A binder for this cold-shock protein from Alphaproteobacteria faces a chemically mixed surface, where aromatic rings exposed on β-strands lie among charged and polar side chains. It must cover the rings while compensating the polar groups for the water they lose. All structures and changes in binding described here came from computation, not measurement.

Target sequence: MITGTVKLFHSSKGYGFIRRDTGGRDVFVHHSAVQIAGLTDLRKGQKLSFEIFDNQGKLAAKNLRIHGVLENPSQDSSTSSGETQHARCEMSPKIVERTEVKRTPITRTALEAALAEAVRARDTQCEGLVGIIVERVNPAPPGGTNWSVKGVKYGKAERDRCDIALSACVEQMQREFEVSG

Starting binder, a minibinder of 75 residues: NDEDIIEEYKDLFEEMKKRVKKRGSFTEEDRIWMAMGLYEAMKERAEENGEDEIDEKEFERAFDLFEKAFKKALQ

A model of the two together, with the target as the first chain:
């Protein structure tokens, strides 16, 4: 998932745009994605996480999750644990949904290298990509990925092309690999 | 003024015009694609002028103009 801040949202017109925290092109969001997330609207300045998908060569958001708004004031006392409200995931006794997802363990450094190479290979305009930064995350659903992209160093690569390629690579590699370090 | 907006974003306008005419429809997906294309085009123009943000009023005007034109073309 990628994090960002709402730039604008026109509920009467049914769309808006999100600025990514990593930089790059702003991402379109349709009000249907807002409704699916259980929200009535978005507000300028709202922090959220989302997934990017390619809509005919343009970036759009799905699977929206609001940050800050979902954090209840009662959670401020545990600021050192900036985890989700339910911080009892795979770091606790095993309450396991039986998922048969097998992922190959990979170091963070190797994963970052593999992602960068995969992105460069998908598009000649991505060949100038400098690197990709990965972070460990708690799997949101049981059996989900334990890593996500934290940042991208585009260098001379075309940012929009790299973002499209990266989204495809991340989706595939999150199913195949898990970070061991 | 309206003609200046269409000329400024002519490539997008003509692409949308061809889609709408070929299919005989202007769908919600078309509106979404158009909104994304206009935003990207205006963002690129703003960057060429050394600006950080698009002109939101210009975006709204262009979007409404395109939407009106394409709905009228189908009638």
């Amino acid at each position: 998932m990628i994090t960002g801040t709402v730039k604008l949202f026109h509920s009467s017109k049914g769309y808006g745009f999100i600025r990514r925290d990593t930089g790059g092109r702003d991402v379109f969001v349709h009000h249907s994605a807002v409704q699916i997330a259980g929200l009535t609207d978005l507000r300028k300045g709202q922090k959220l996480s989302f997934e990017i998908f390619d809509n005919q060569g343009k970036l759009a958001a799905k699977n929206l999750r609001i940050h800050g708004v979902l954090e209840n004031p009662s959670q401020d006392s545990s600021t050192s644990s900036g985890e989700t409200q339910h911080a009892r995931c795979e770091m606790s006794p095993k309450i396991v949904e039986r998922t048969e997802v097998k992922r190959t363990p990979i170091t963070r450094t190797a994963l970052e290298a593999a992602l960068a190479e995969a992105v460069r290979a998908r598009d000649t305009q991505c060949e100038g990509l400098v690197g990709i930064i990965v972070e460990r995350v708690n799997p949101a659903p049981p059996g989900g990925t334990n890593w996500s992209v934290k940042g991208v160093k585009y260098g001379k690569a075309e940012r929009d092309r790299c973002d499209i390629a990266l989204s495809a690579c991340v989706e595939q590699m999150q199913r195949e690999f898990e970070v061991s370090g | 003024n309206d003609e200046d907006i269409i000329e400024e974003y002519k490539d997008l306008f003509e692409e949308m015009k061809k889609r709408v005419k070929k299919r005989g429809s202007f769908t919600e997906e078309d509106r979404i694609w158009m909104a994304m294309g206009l935003y990207e085009a205006m963002k690129e123009r703003a960057e060429e002028n050394g600006e950080d943000e698009i002109d939101e009023k210009e975006f709204e005007r262009a979007f409404d103009l395109f939407e009106k034109a394409f709905k009228k073309a189908l009638q």

The binder initially met the target mainly through helices 3 and 4. Each step substituted binder residues in the reference, the best design up to that point.

## Step 1: E29Y/D64Q

E29Y/D64Q replaced a helix 3 glutamate hydrogen-bonded to target Q56 and a helix 4 aspartate salt-bridged to target K13. The pair was predicted to impair binding and was discarded. No reliable pose emerged, so the new contacts remained unknown and neither substitution could be blamed individually.

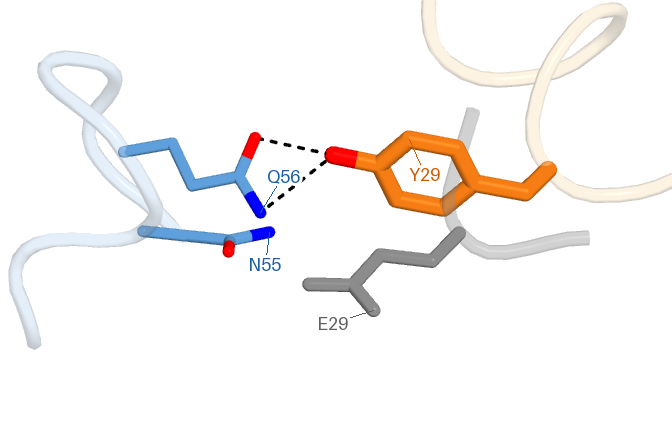
E29Y near target N55 and Q56, with the old side chain gray, the new one orange and target residues blue. Here and below, any dashes link polar atoms that lie close in one sampled model; the text follows the consensus of the predictions, so the two can differ.

## Step 2: W33Y

W33, in helix 3, lay against target Q56 and K58 and hydrogen-bonded to the Q56 backbone. W33Y was expected to enhance affinity and entered the reference. Tyrosine retained only the K58 contact. The smaller ring may have fitted more easily, but the contacts alone did not explain the gain.

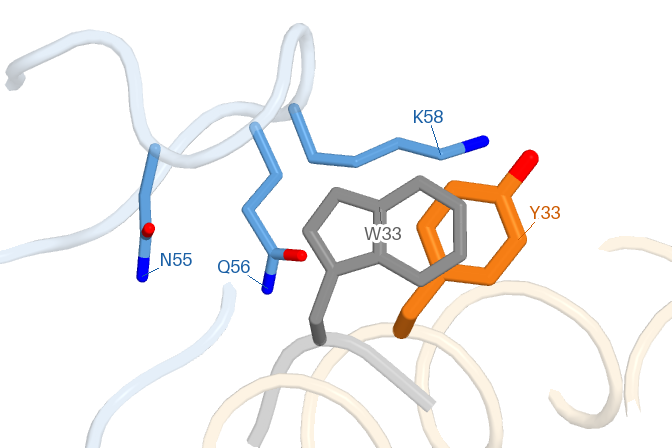
W33Y beside target N55, Q56 and K58.

## Step 3: E60L

E60L replaced a helix 4 glutamate that rested on target H10 and hydrogen-bonded to it. Binding was predicted to be impaired, so E60 stayed. Leucine touched target H10 and Y15, and binder F59 gained contact with target F17, but this packing apparently could not replace a polar partner for the histidine.

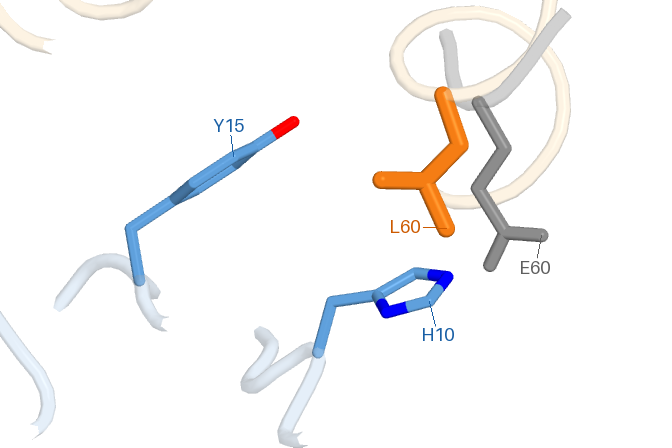
E60L with target H10 and Y15.

## Step 4: E28Q/I32F

In helix 3, E28 hydrogen-bonded to target H30, while I32 nestled against target F28 and H30. E28Q/I32F was expected to reduce affinity and was dropped. Glutamine only grazed the target, whereas phenylalanine contacted target Y15, F28, V29 and H30. Packing increased elsewhere too, but binder E40 lost its salt bridge to target R25. The polar losses may have outweighed the added packing, although the two substitutions were not separated.

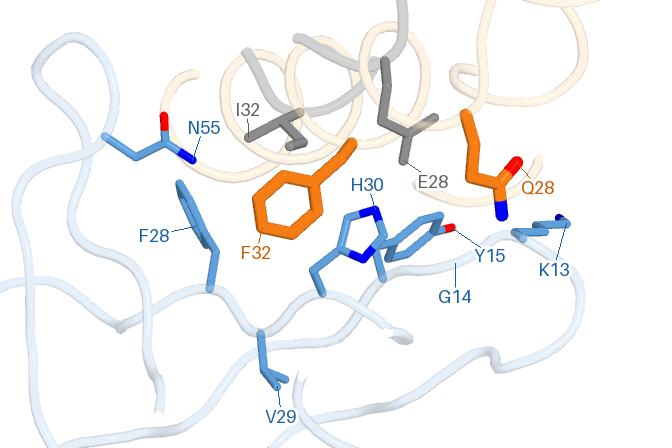
E28Q/I32F among target K13, Y15, F28 and H30.

## Step 5: G37S/E44R

G37S/E44R altered two helix 3 positions without steady target contacts. The predictions indicated improved binding, and both were kept. Serine merely brushed target K58 and arginine found no stable partner, leaving the gain unexplained by contacts. Replacing glycine could have steadied the helix, or the charge reversal could have mattered.

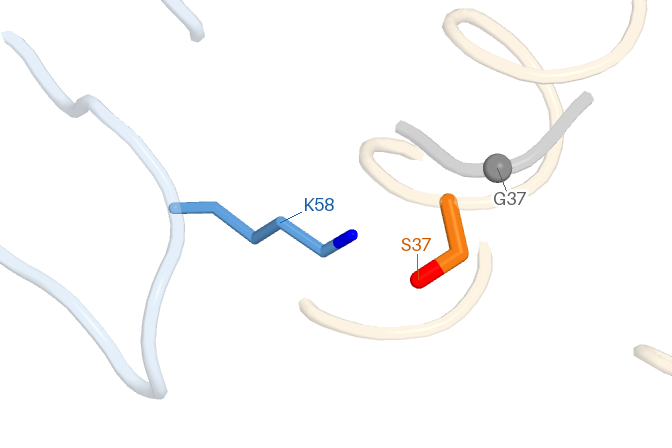
G37S near target K58.

## Step 6: R19E

R19 reached from helix 2 to hydrogen-bond with target Q56. Reversing its charge with R19E was predicted to impair binding, and arginine was retained. Glutamate made no lasting contact, probably because it is shorter and cannot donate a hydrogen bond as arginine does.

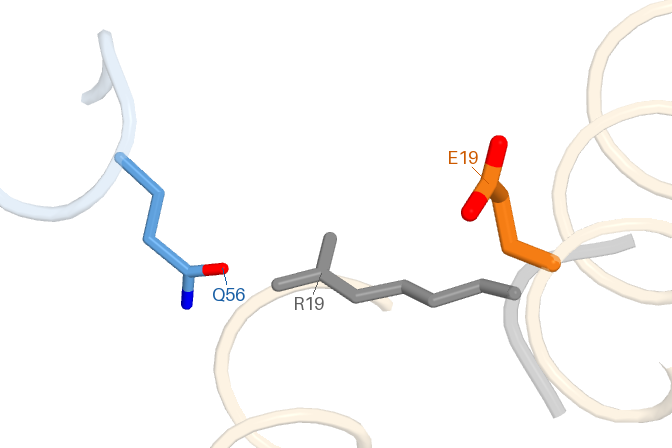
R19E and target Q56.

## Step 7: E60H

E60H again replaced the hydrogen-bond partner of target H10. Predicted affinity was essentially unchanged, and the reference stood. Histidine lay against H10 without that bond, while binder F59 met target F17 and binder E67 formed a salt bridge with target K13. That bridge may have compensated, or a polar ring may suit this position better than leucine.

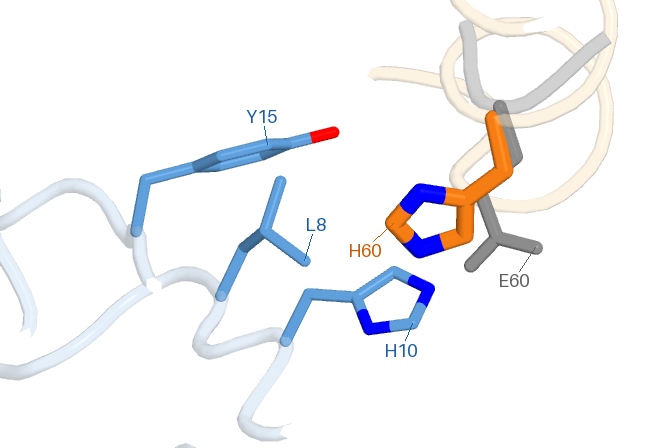
E60H beside target L8, H10 and Y15.

## Step 8: R31M

R31, in helix 3, hydrogen-bonded to the backbone of target K13. R31M was expected to reduce affinity and was rejected. Methionine scarcely reached target H30, and binder E29 lost its backbone hydrogen bond to target Q56, although F59 again met target F17. The likely cost was the loss of arginine's donor group, which a thioether cannot replace.

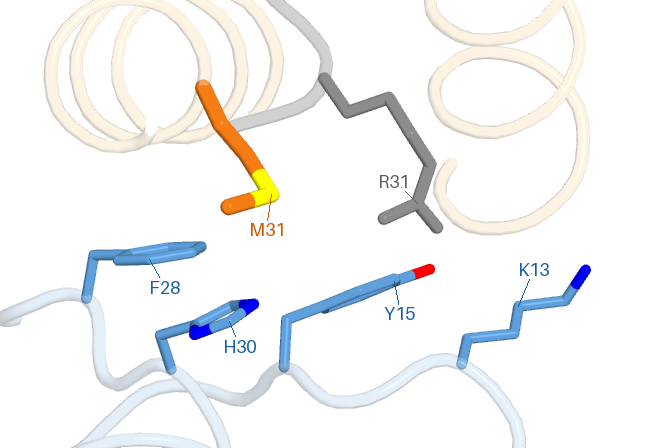
R31M with target K13, Y15, F28 and H30.

## Step 9: R23K/K43E

R23K/K43E changed a helix 2 arginine with no steady contact and a helix 3 lysine salt-bridged to target D26. Together they were predicted to improve binding and were carried forward. K23 remained unengaged, E43 hydrogen-bonded to the D26 backbone, and binder F59 gained contact with target F17. Because E43 also brought like charges together, the contacts gave no clear explanation, and neither substitution could claim the credit.

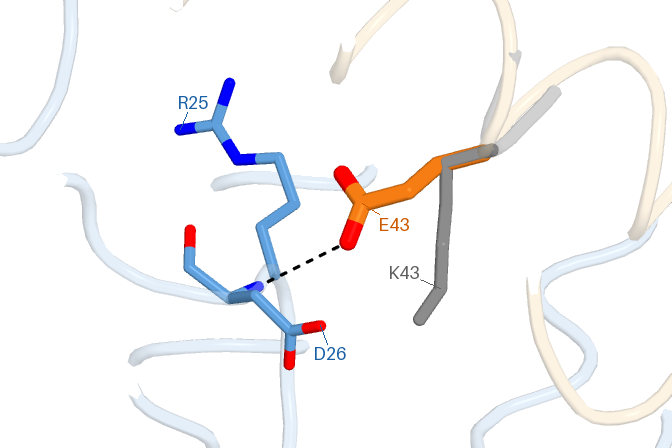
K43E near target R25 and D26, with the old binder superimposed on the new pose.

## Step 10: E29T

E29 now leaned on target Q56 and made a backbone hydrogen bond with it. E29T left predicted binding about the same and was not adopted. Threonine lost the packing but preserved the bond, suggesting that the glutamate side chain contributed little.

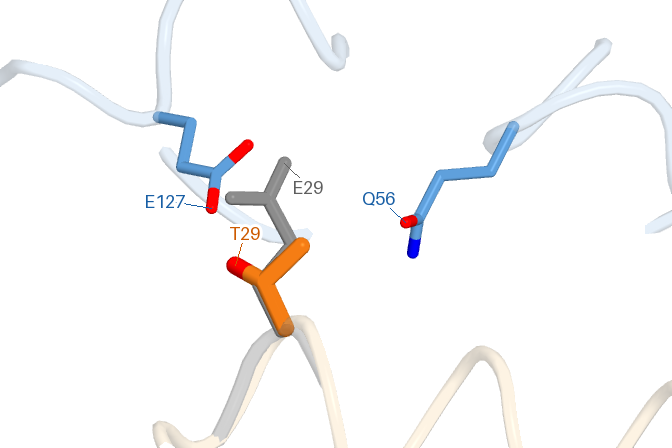
E29T with target Q56 and E127, the old binder overlaid on the new pose.

## Step 11: G50D

G50, in the loop between helices 3 and 4, made only glancing contact with target K153. Affinity was expected to be enhanced by G50D, which joined the reference. Aspartate formed a salt bridge with K153, and binder R44 settled against target R159. Supplying a carboxylate beside the lysine, where there had been no side chain, plausibly accounted for the gain.

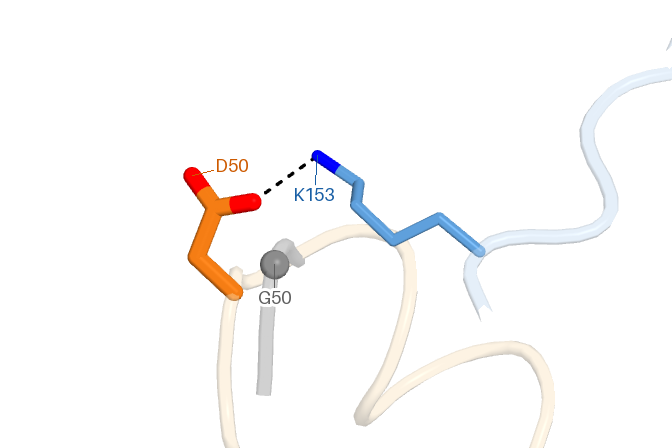
G50D beside target K153.

## Step 12: M36E/E47M

M36E/E47M replaced two helix 3 residues. M36 lay against target F28, N55 and K58. E47 contacted target K153 and Y154, hydrogen-bonded to the backbones of Y154 and G155, and formed a salt bridge with R159. The pair was predicted to impair binding severely and was discarded.

E36 still touched target F28 and K58, while M47 rested on target G151 and V152 without any polar bonds. Binder A35 gained contact with target Y15, but R19, E29 and R31 lost their hydrogen bonds. Placing a charge against a phenyl ring and dismantling a polar network could both have been costly.

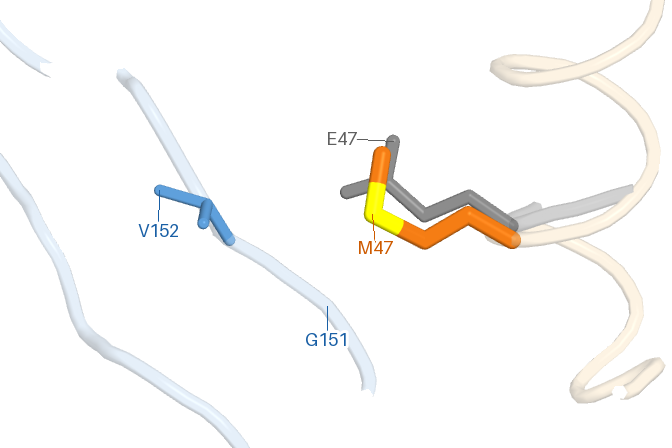
E47M near target G151 and V152, with the old binder laid over the new pose.

## Step 13: D52Y

The loop residue D52 lay against target K150 and formed a salt bridge with it. D52Y was expected to enhance affinity and became part of the reference. Tyrosine instead covered target I133 and G151, and binder E43 gained contact with target R25. Burying nonpolar surface was probably worth more here than an ion pair competing with water.

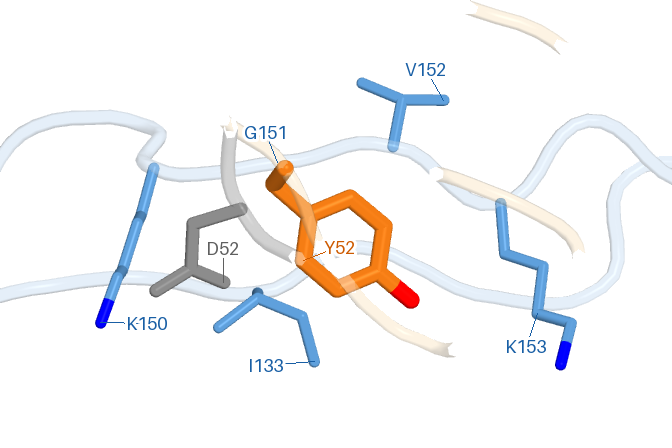
D52Y among target I133, K150, G151, V152 and K153.

## Step 14: E47A

E47A truncated the glutamate that bonded to target R159 and the Y154 and G155 backbones. The predicted result was reduced affinity, so E47 remained. Alanine only skimmed Y154 and R159. Binder D50 also lost its bridge to target K153, and binder E43 and R44 lost their packing on target R25 and R159. This single substitution suggested that E47 organized its surroundings, consistent with a share in the loss at step 12.

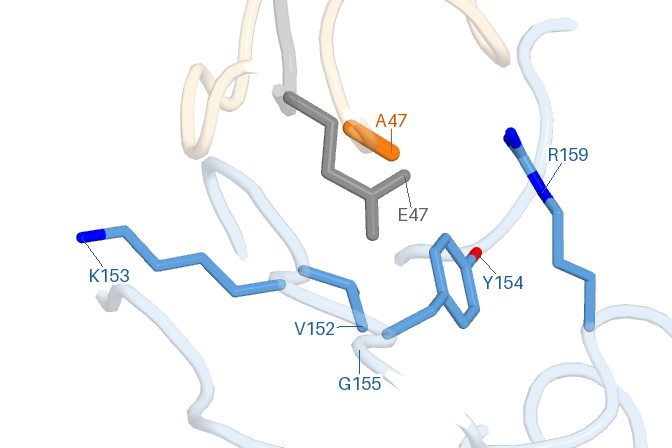
E47A with target K153, Y154, G155 and R159.

## Step 15: E7R

E7R reversed a charge in helix 1, at a position with no steady target contact. No appreciable change in binding was predicted, and E7 was kept. Arginine was equally unengaged, consistent with a position away from the interface.

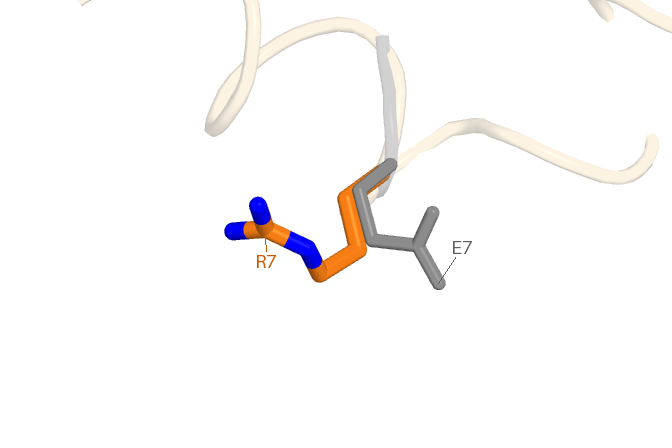
E7R, with no target residue close enough to be drawn.

## What the target wants from a binder

The best design was the reference from step 13, carrying R23K/W33Y/G37S/K43E/E44R/G50D/D52Y. It was predicted to bind far better than the starting design, with a confidently modelled interface.

Final binder: NDEDIIEEYKDLFEEMKKRVKKKGSFTEEDRIYMAMSLYEAMERRAEENDEYEIDEKEFERAFDLFEKAFKKALQ

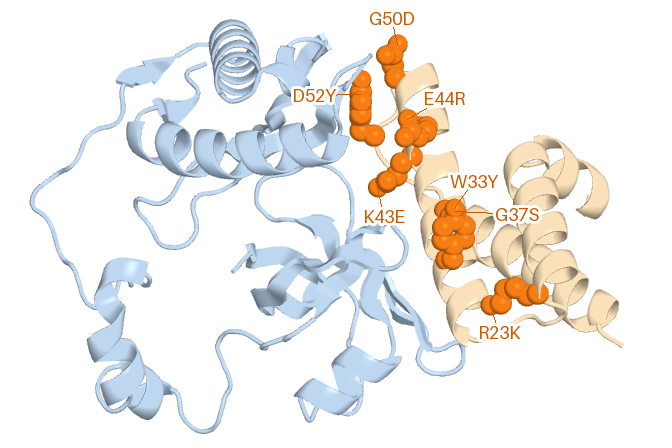
The final complex, with the target pale blue, the binder pale orange and side chains that differ from the start as orange spheres.

In the model, binder I32, A35, M36, Y39, F59 and F63 covered target Y15, F17 and F28, although none was tested alone. Around this core, the predictions favored tyrosine over tryptophan at binder position 33, and arginines at 19 and 31 to hydrogen-bond with target Q56 and the K13 backbone. Position 60, facing target H10, accepted glutamate or histidine. Binder E28, E40 and D64 supplied further polar contacts whose individual worth remained unresolved.

At the second patch, the predictions favored glutamate at binder position 47 for target R159 and the neighboring backbone, aspartate at 50 for target K153, and tyrosine at 52 over target I133 and G151. They disfavored reversing the charge at 19 or placing nonpolar side chains at 31, 47 or 60, and additional packing did not by itself ensure better predicted binding.